Substitutions in a minibinder against a ferritin-like domain

The surface covered by the binder is a largely helical face of a ferritin-like domain-containing protein from Actinomycetota. It combines aromatic and aliphatic patches with acidic and basic side chains, and loops run along its edges. The binder is a 63-residue minibinder with two helices. All structures and binding outcomes described here come from computation, not from experiment.

Target sequence: MTTTEPRTEQEILDRESMDDVDAIAAFNPDPDEVLHAVQDQADALFTWDYSKGSRPRLDKLYEKAKVSQWNAQTDLDWSIEVDPLQAFSIFTESSNVGTGHWTEHPDSPAKNWGDKEWDQFSIESFAWRLSQFKHGEQGALLCTAKIVETVPWIDAKYYAATQVVDEARHVEVFEKYIDEKNWCPVSG

Starting binder sequence: MPRERFSPSFIRNLRRFVPFFMGYFSFFLGFFPGFDDGFGDKMLEYFEEFFEFLEELIEELPE

Modelled complex:
Amino acid sequence: MTTTEPRTEQEILDRESMDDVDAIAAFNPDPDEVLHAVQDQADALFTWDYSKGSRPRLDKLYEKAKVSQWNAQTDLDWSIEVDPLQAFSIFTESSNVGTGHWTEHPDSPAKNWGDKEWDQFSIESFAWRLSQFKHGEQGALLCTAKIVETVPWIDAKYYAATQVVDEARHVEVFEKYIDEKNWCPVSG
Amino acid sequence: MPRERFSPSFIRNLRRFVPFFMGYFSFFLGFFPGFDDGFGDKMLEYFEEFFEFLEELIEELPE
């Protein structure tokens, strides 16, 4: 065991840098781990040039993003009931996901499964896949925050900040959907 | 602070981020079956705008 003690916050802040995207993409959740350090590879840039509109395409994106903000709690209809088995069935049809090889193996635990076992497997598989997308959205949240820090132009920082909010909202939506609509108490 | 316009590692991160998004977000366009399609429309708009932003950054980055 290379890490027998949880890191302190100060130790996390003093950590050696690494490629942020690789670190996020390689993350394997430990259910007992509350905080996982992702190393920073670049310094934040501060600009003294506050000239908004100097980069007109970025400025246009920023102005549109401010107008198009929405609230996950109020602007989506969370009263819609979802049958997670039906939702997973639709998902597998639309995603063209193959499952055949391991389920047909003579030693497969699934060869003697009835409807109850298959239903439970489907719900847990869907929860797992949705959780991977939730983790990816937090990765995107971290990445866009890094973009805010490292872009040199105020117009780019302004727009990137709206993307940070968007990614936070996406994490929120995934978590709420998994918690309220998938009905699986096992996280993963 | 003297500045770090776009370090080589940041450029690599940004370019690698686009394919990562493509893999996750193309899945989104048919996502949340059985749920209100309002989220799908919002994600499509987000996807289009975010790639426009990344294209603008890439066009202005040094090699």

Initially, the binder's first helix lays a row of aromatic residues along the target, from I147 to F91 and Y177, while its second runs from target W70 to W153. Each trial modifies the best design so far, called the incumbent. Substitutions always refer to the binder.

In trial 1, the Y24→E, E56→Y variant is annotated as enhancing predicted affinity. On the second helix, position 56 gives up a salt bridge to target R57, but the tyrosine hydrogen-bonds to R55 and packs against R55, R57, L58 and W153. An aromatic ring plausibly suits these long arginine side chains and their nonpolar neighbours. Binder E24 still touches target F133, and the pose shifts, so credit cannot be divided. Both substitutions are kept.

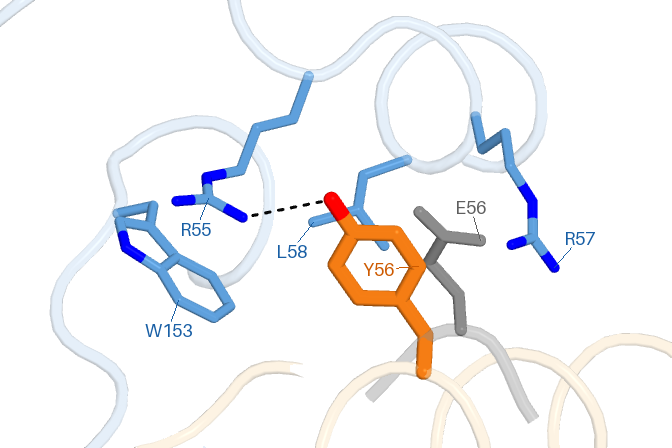
E56→Y beside target R55, R57, L58 and W153, with the old side chain gray, the new one orange and target residues blue. Only one of the repeated predictions is pictured each time, with dashes for its possible hydrogen bonds; the text goes by what most predictions agree on, which may be fewer bonds.

Trial 2 combines F27→I, Y46→R, E49→D and F50→H, and the variant is predicted to bind better. Binder R46 leaves the tyrosine's site at target S68 and W70, forming a salt bridge with D166 and a hydrogen bond with T162. Where phenylalanine only packed, H50 hydrogen-bonds to target Y159 and D166. Binder D49 retains the bridge to target K64, and I27 makes only glancing contact. Polar partners for D166 may explain the gain, although no substitution is isolated. All four carry forward.

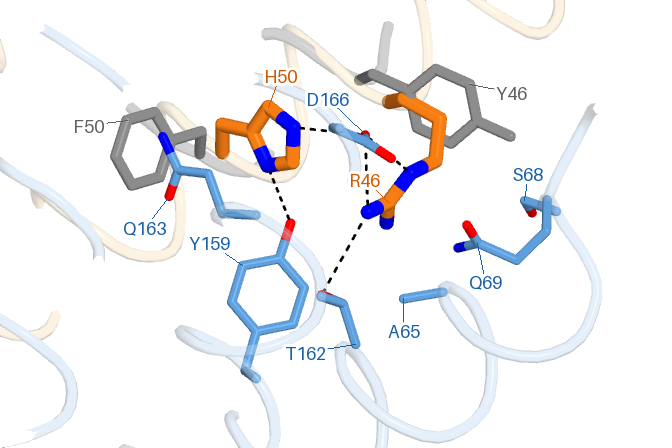
Y46→R and F50→H near target S68, Y159, T162 and D166.

As for G34→M with M43→L in trial 3, the modelled binder ends up binding about as well as before. The glycine, at the end of the first helix, grazes target I80, and methionine finds no lasting partner. Leucine at 43 packs against target W70 as methionine did, suggesting that either will serve. The incumbent stands.

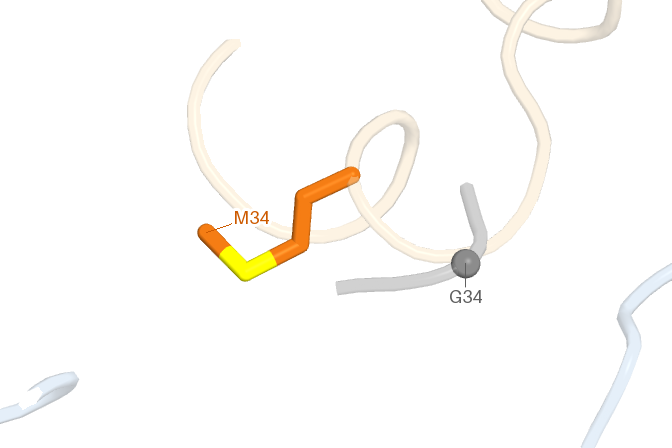
G34→M, with the old binder laid onto the new pose and no target residue close enough to draw.

In trial 4, R3→M with I27→E leaves predicted binding essentially unchanged. Position 3, in the N-terminal loop, has no stable contact in either form, and glutamate at 27 loses only faint contacts with target F91, S94 and S95. The pose moves, but little seems to depend on these side chains here. Neither substitution is kept.

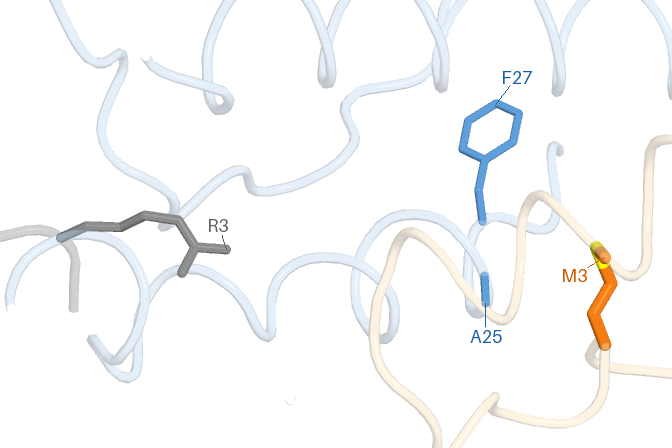
R3→M near target A25 and F27, with the old binder laid onto the new pose.

In trial 5, the complex with the F6→R, F31→L variant is computed to be tighter than the incumbent's. Position 6 loses its packing against target T150 and V151, and position 31 exchanges I90 and F91 for A87 while retaining F126. These changes do not themselves explain a gain. It may come from the shifted pose, in which binder I27 reaches target F133 and F25 makes a backbone hydrogen bond with E137. This variant becomes the incumbent.

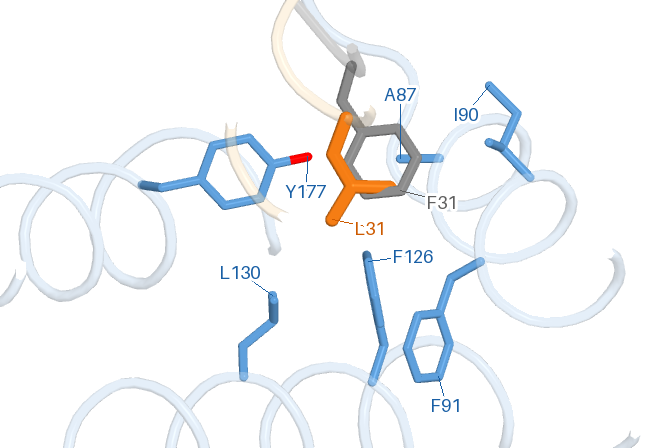
F31→L among target A87, I90, F91, F126, L130 and Y177.

The F21→V, F28→M variant of trial 6 is classed as lowering predicted affinity. Binder F28, in the first helix, fills a hydrophobic patch formed by target L76, W78, V173, F174 and Y177, whereas methionine reaches only F174 and H170. Valine at 21 loses target A140 as the pose shifts. Reduced nonpolar burial is a likely cause, and both substitutions are discarded.

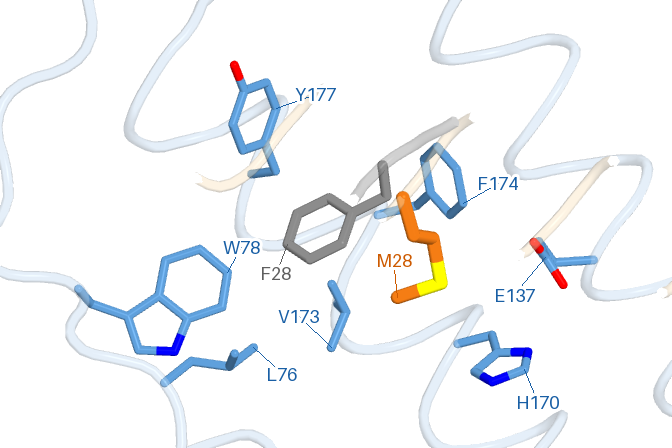
F28→M with target L76, W78, H170, V173, F174 and Y177.

Trial 7 introduces S9→K and F28→L, and this variant is expected to bind worse. Position 9 has no persistent contact before or after, while leucine at 28 retains only target F174. Together with the previous trial, this suggests that a smaller aliphatic side chain cannot replace the ring in this pose. The incumbent is retained.

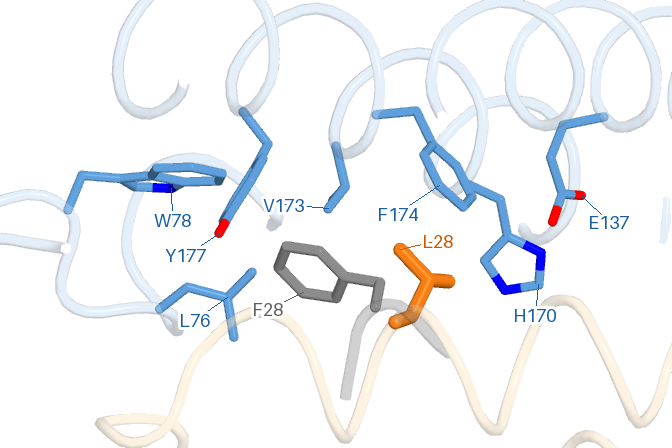
F28→L with target L76, W78, V173, F174 and Y177.

With R46→K and E52→D in trial 8, predicted binding ends up much as before. Lysine preserves the salt bridge to target D166 and adds hydrogen bonds to S68. The shorter aspartate loses the bridge to target R57 and the packing against L61, and binder H50 releases Y159. Gains and losses may cancel, and neither substitution is adopted.

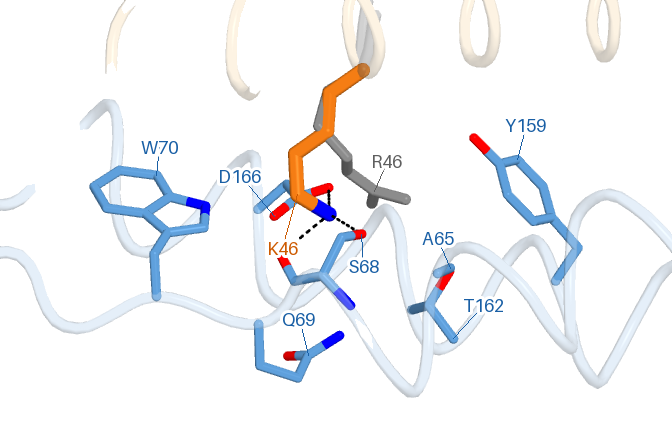
R46→K near target S68, W70, T162 and D166.

In trial 9, S26→R with F35→M strengthens modelled binding. Position 26 forms no stable contact either way, and methionine in the loop between the helices only brushes target L76, against which phenylalanine packed. Elsewhere, binder F21 gains target G136 and E137, and L14 trades I147 for A140. The contacts offer no clear explanation. Both substitutions carry forward.

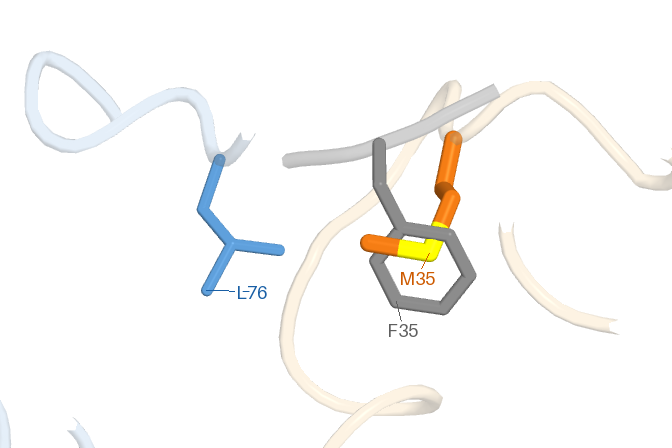
F35→M beside target L76.

In trial 10, the complex with the E24→A, L29→T variant is predicted to be far weaker than the incumbent's. Alanine keeps the glutamate's contact with target F133 and adds F174, while threonine loses a marginal contact with L76. Nearby, binder F25 and F32 lose target F174 and I80, respectively. The first helix may sit less well, but these modest changes do not account for so large a drop. The variant is set aside.

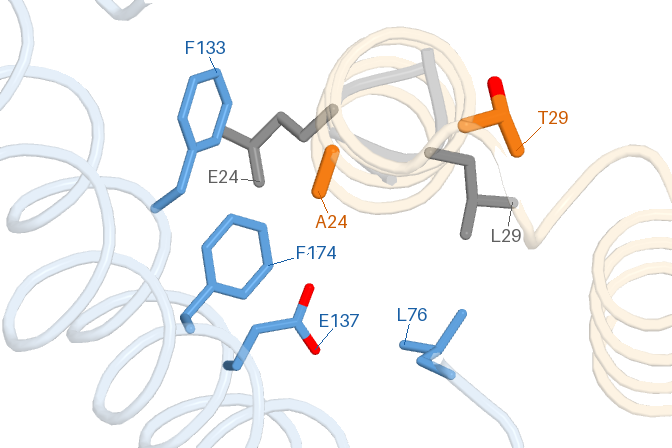
E24→A and L29→T with target L76, F133, E137 and F174.

The L14→I, F39→A variant of trial 11 is scored as lowering predicted affinity. Binder L14 packs against target A140 and C143, a contact that isoleucine, branched closer to the backbone, does not hold. On the second helix, alanine at 39 keeps target D75 but loses W70. The pose shifts, and either loss of packing could be responsible. Neither substitution is kept.

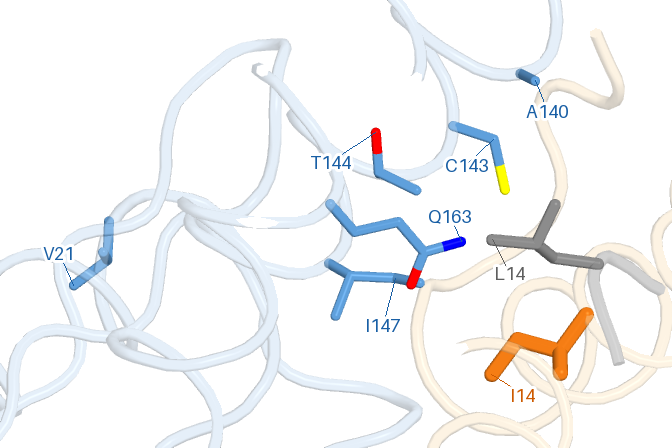
L14→I near target A140, C143, T144 and I147.

Trial 12 pairs F17→H with H50→L, and the variant is expected to bind about the same. Histidine at 17 loses target V21. Leucine at 50 keeps the backbone hydrogen bond to target Y159 and the packing against Q163, but cannot make the histidine's side-chain bonds to Y159 and D166. Those bonds thus appear dispensable, perhaps because binder R46 now bridges to D166. The incumbent remains.

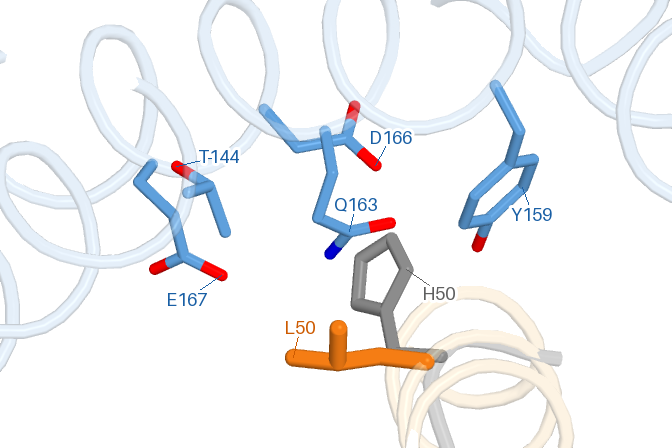
H50→L among target Y159, Q163, D166 and E167.

As for F10→Y with N13→F in trial 13, the binder's computed affinity stays about where it was. Tyrosine preserves packing against target C143, K146 and I147 and adds a hydrogen bond to T150. Phenylalanine at 13 reaches target C143 but gives up the asparagine's hydrogen bond to D19 and contact with V21. The exchange looks roughly even, and the pair is not adopted.

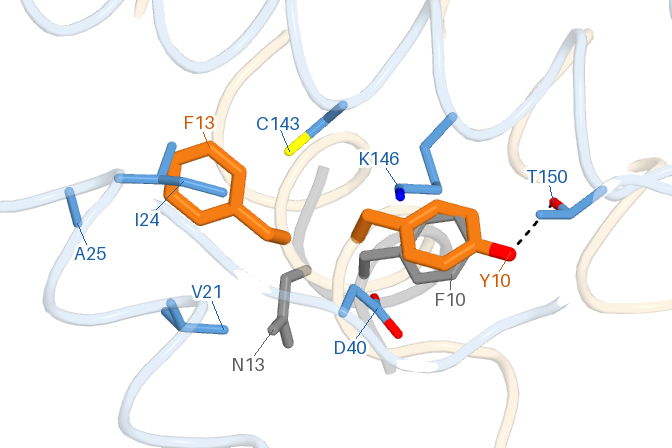
F10→Y and N13→F near target V21, C143, K146 and T150.

In trial 14, F28→H with L57→M greatly weakens predicted binding. Methionine extends position 57 from target V151 to L58, I147, W153 and A156. Histidine at 28, however, leaves target V173, F174 and Y177 for F91 and F133 as the pose shifts. A polar ring probably suits that hydrophobic patch poorly, consistent with the earlier replacements of F28, though methionine may also contribute. Both are discarded.

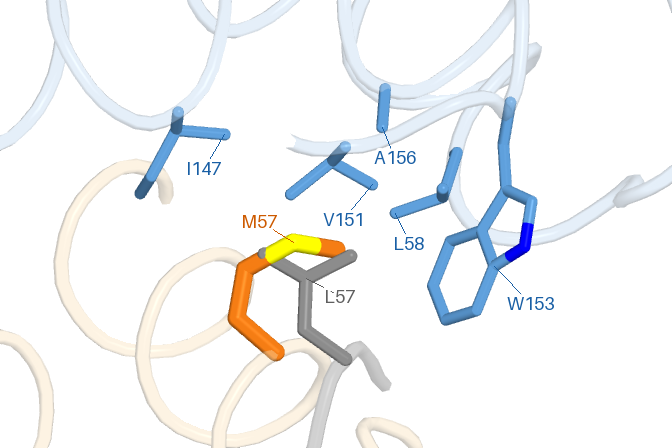
L57→M among target L58, I147, V151, W153 and A156.

In trial 15, the complex with the N13→F, G34→L, P62→E variant is modelled as tighter than the incumbent's. In a shifted pose, F13 loses the bond to target D19 but packs against M18, V21, C143, K146 and I147, partly replacing binder F10. Where glycine had no stable contact, L34 packs against target L76, W78, I80 and Y177 and forms a backbone hydrogen bond with D77. Position 62 remains unengaged. Added hydrophobic burial at both ends of the first helix is a plausible cause, although N13→F brought no gain alongside F10→Y, nor did methionine at 34 in trial 3. All three substitutions are kept.

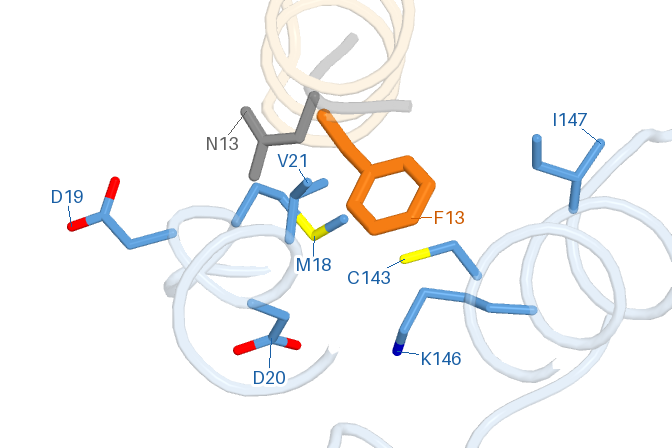
N13→F among target M18, D19, V21, C143, K146 and I147.

The S9→R, R15→K, F21→V variant of trial 16 is annotated as preserving predicted affinity. Arginine at 9 loses the serine's hydrogen bonds to the backbone of target D14 and R15 and only skims Q41. Binder position 15 stays unengaged, and valine at 21 trades target E167 for a faint contact with Q163. These contacts seem to contribute little in this pose, and the incumbent stands.

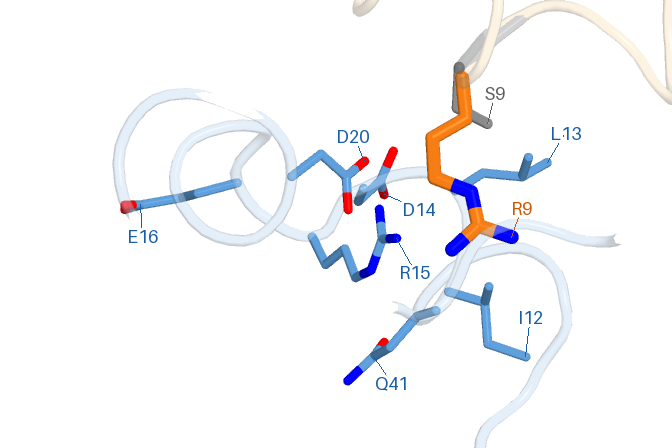
S9→R with target D14, R15, E16 and Q41.

The best design overall is that of trial 15, which carries the substitutions of trials 1, 2, 5, 9 and 15. It is predicted to bind far better than the starting design, with a confidently modelled interface.

Final binder sequence: MPRERRSPSFIRFLRRFVPFFMGEFRIFLGLFPLMDDGFGDKMLERFEDHFEFLEYLIEELEE

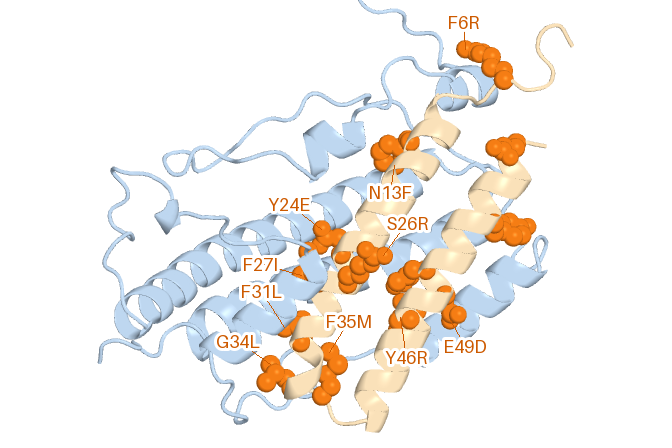
The final complex, with the target pale blue, the binder pale orange and side chains that differ from the start as orange spheres.

The predictions favor a binder that covers the target's hydrophobic patches with large nonpolar side chains. Binder F10, F13, L14 and F17 gather around target I147, while I27, L31 and L34 cover the stretch from F91 and F174 to W78 and Y177. Binder F39 rests on target W70, and F53, never substituted, lies against L58 and Y159. Phenylalanine is favored at 28, since every variant replacing it has weaker predicted binding, although in the final pose it contacts only target H170.

Along the second helix, the predictions favor a basic residue at 46 for target D166, acidic residues at 45 and 49 for K64, and tyrosine at 56 beside R55 and R57. Position 50 appears to accept histidine or leucine. The changes to avoid are smaller or polar residues at 28 and the pairs E24→A with L29→T and L14→I with F39→A, whose individual effects remain unresolved.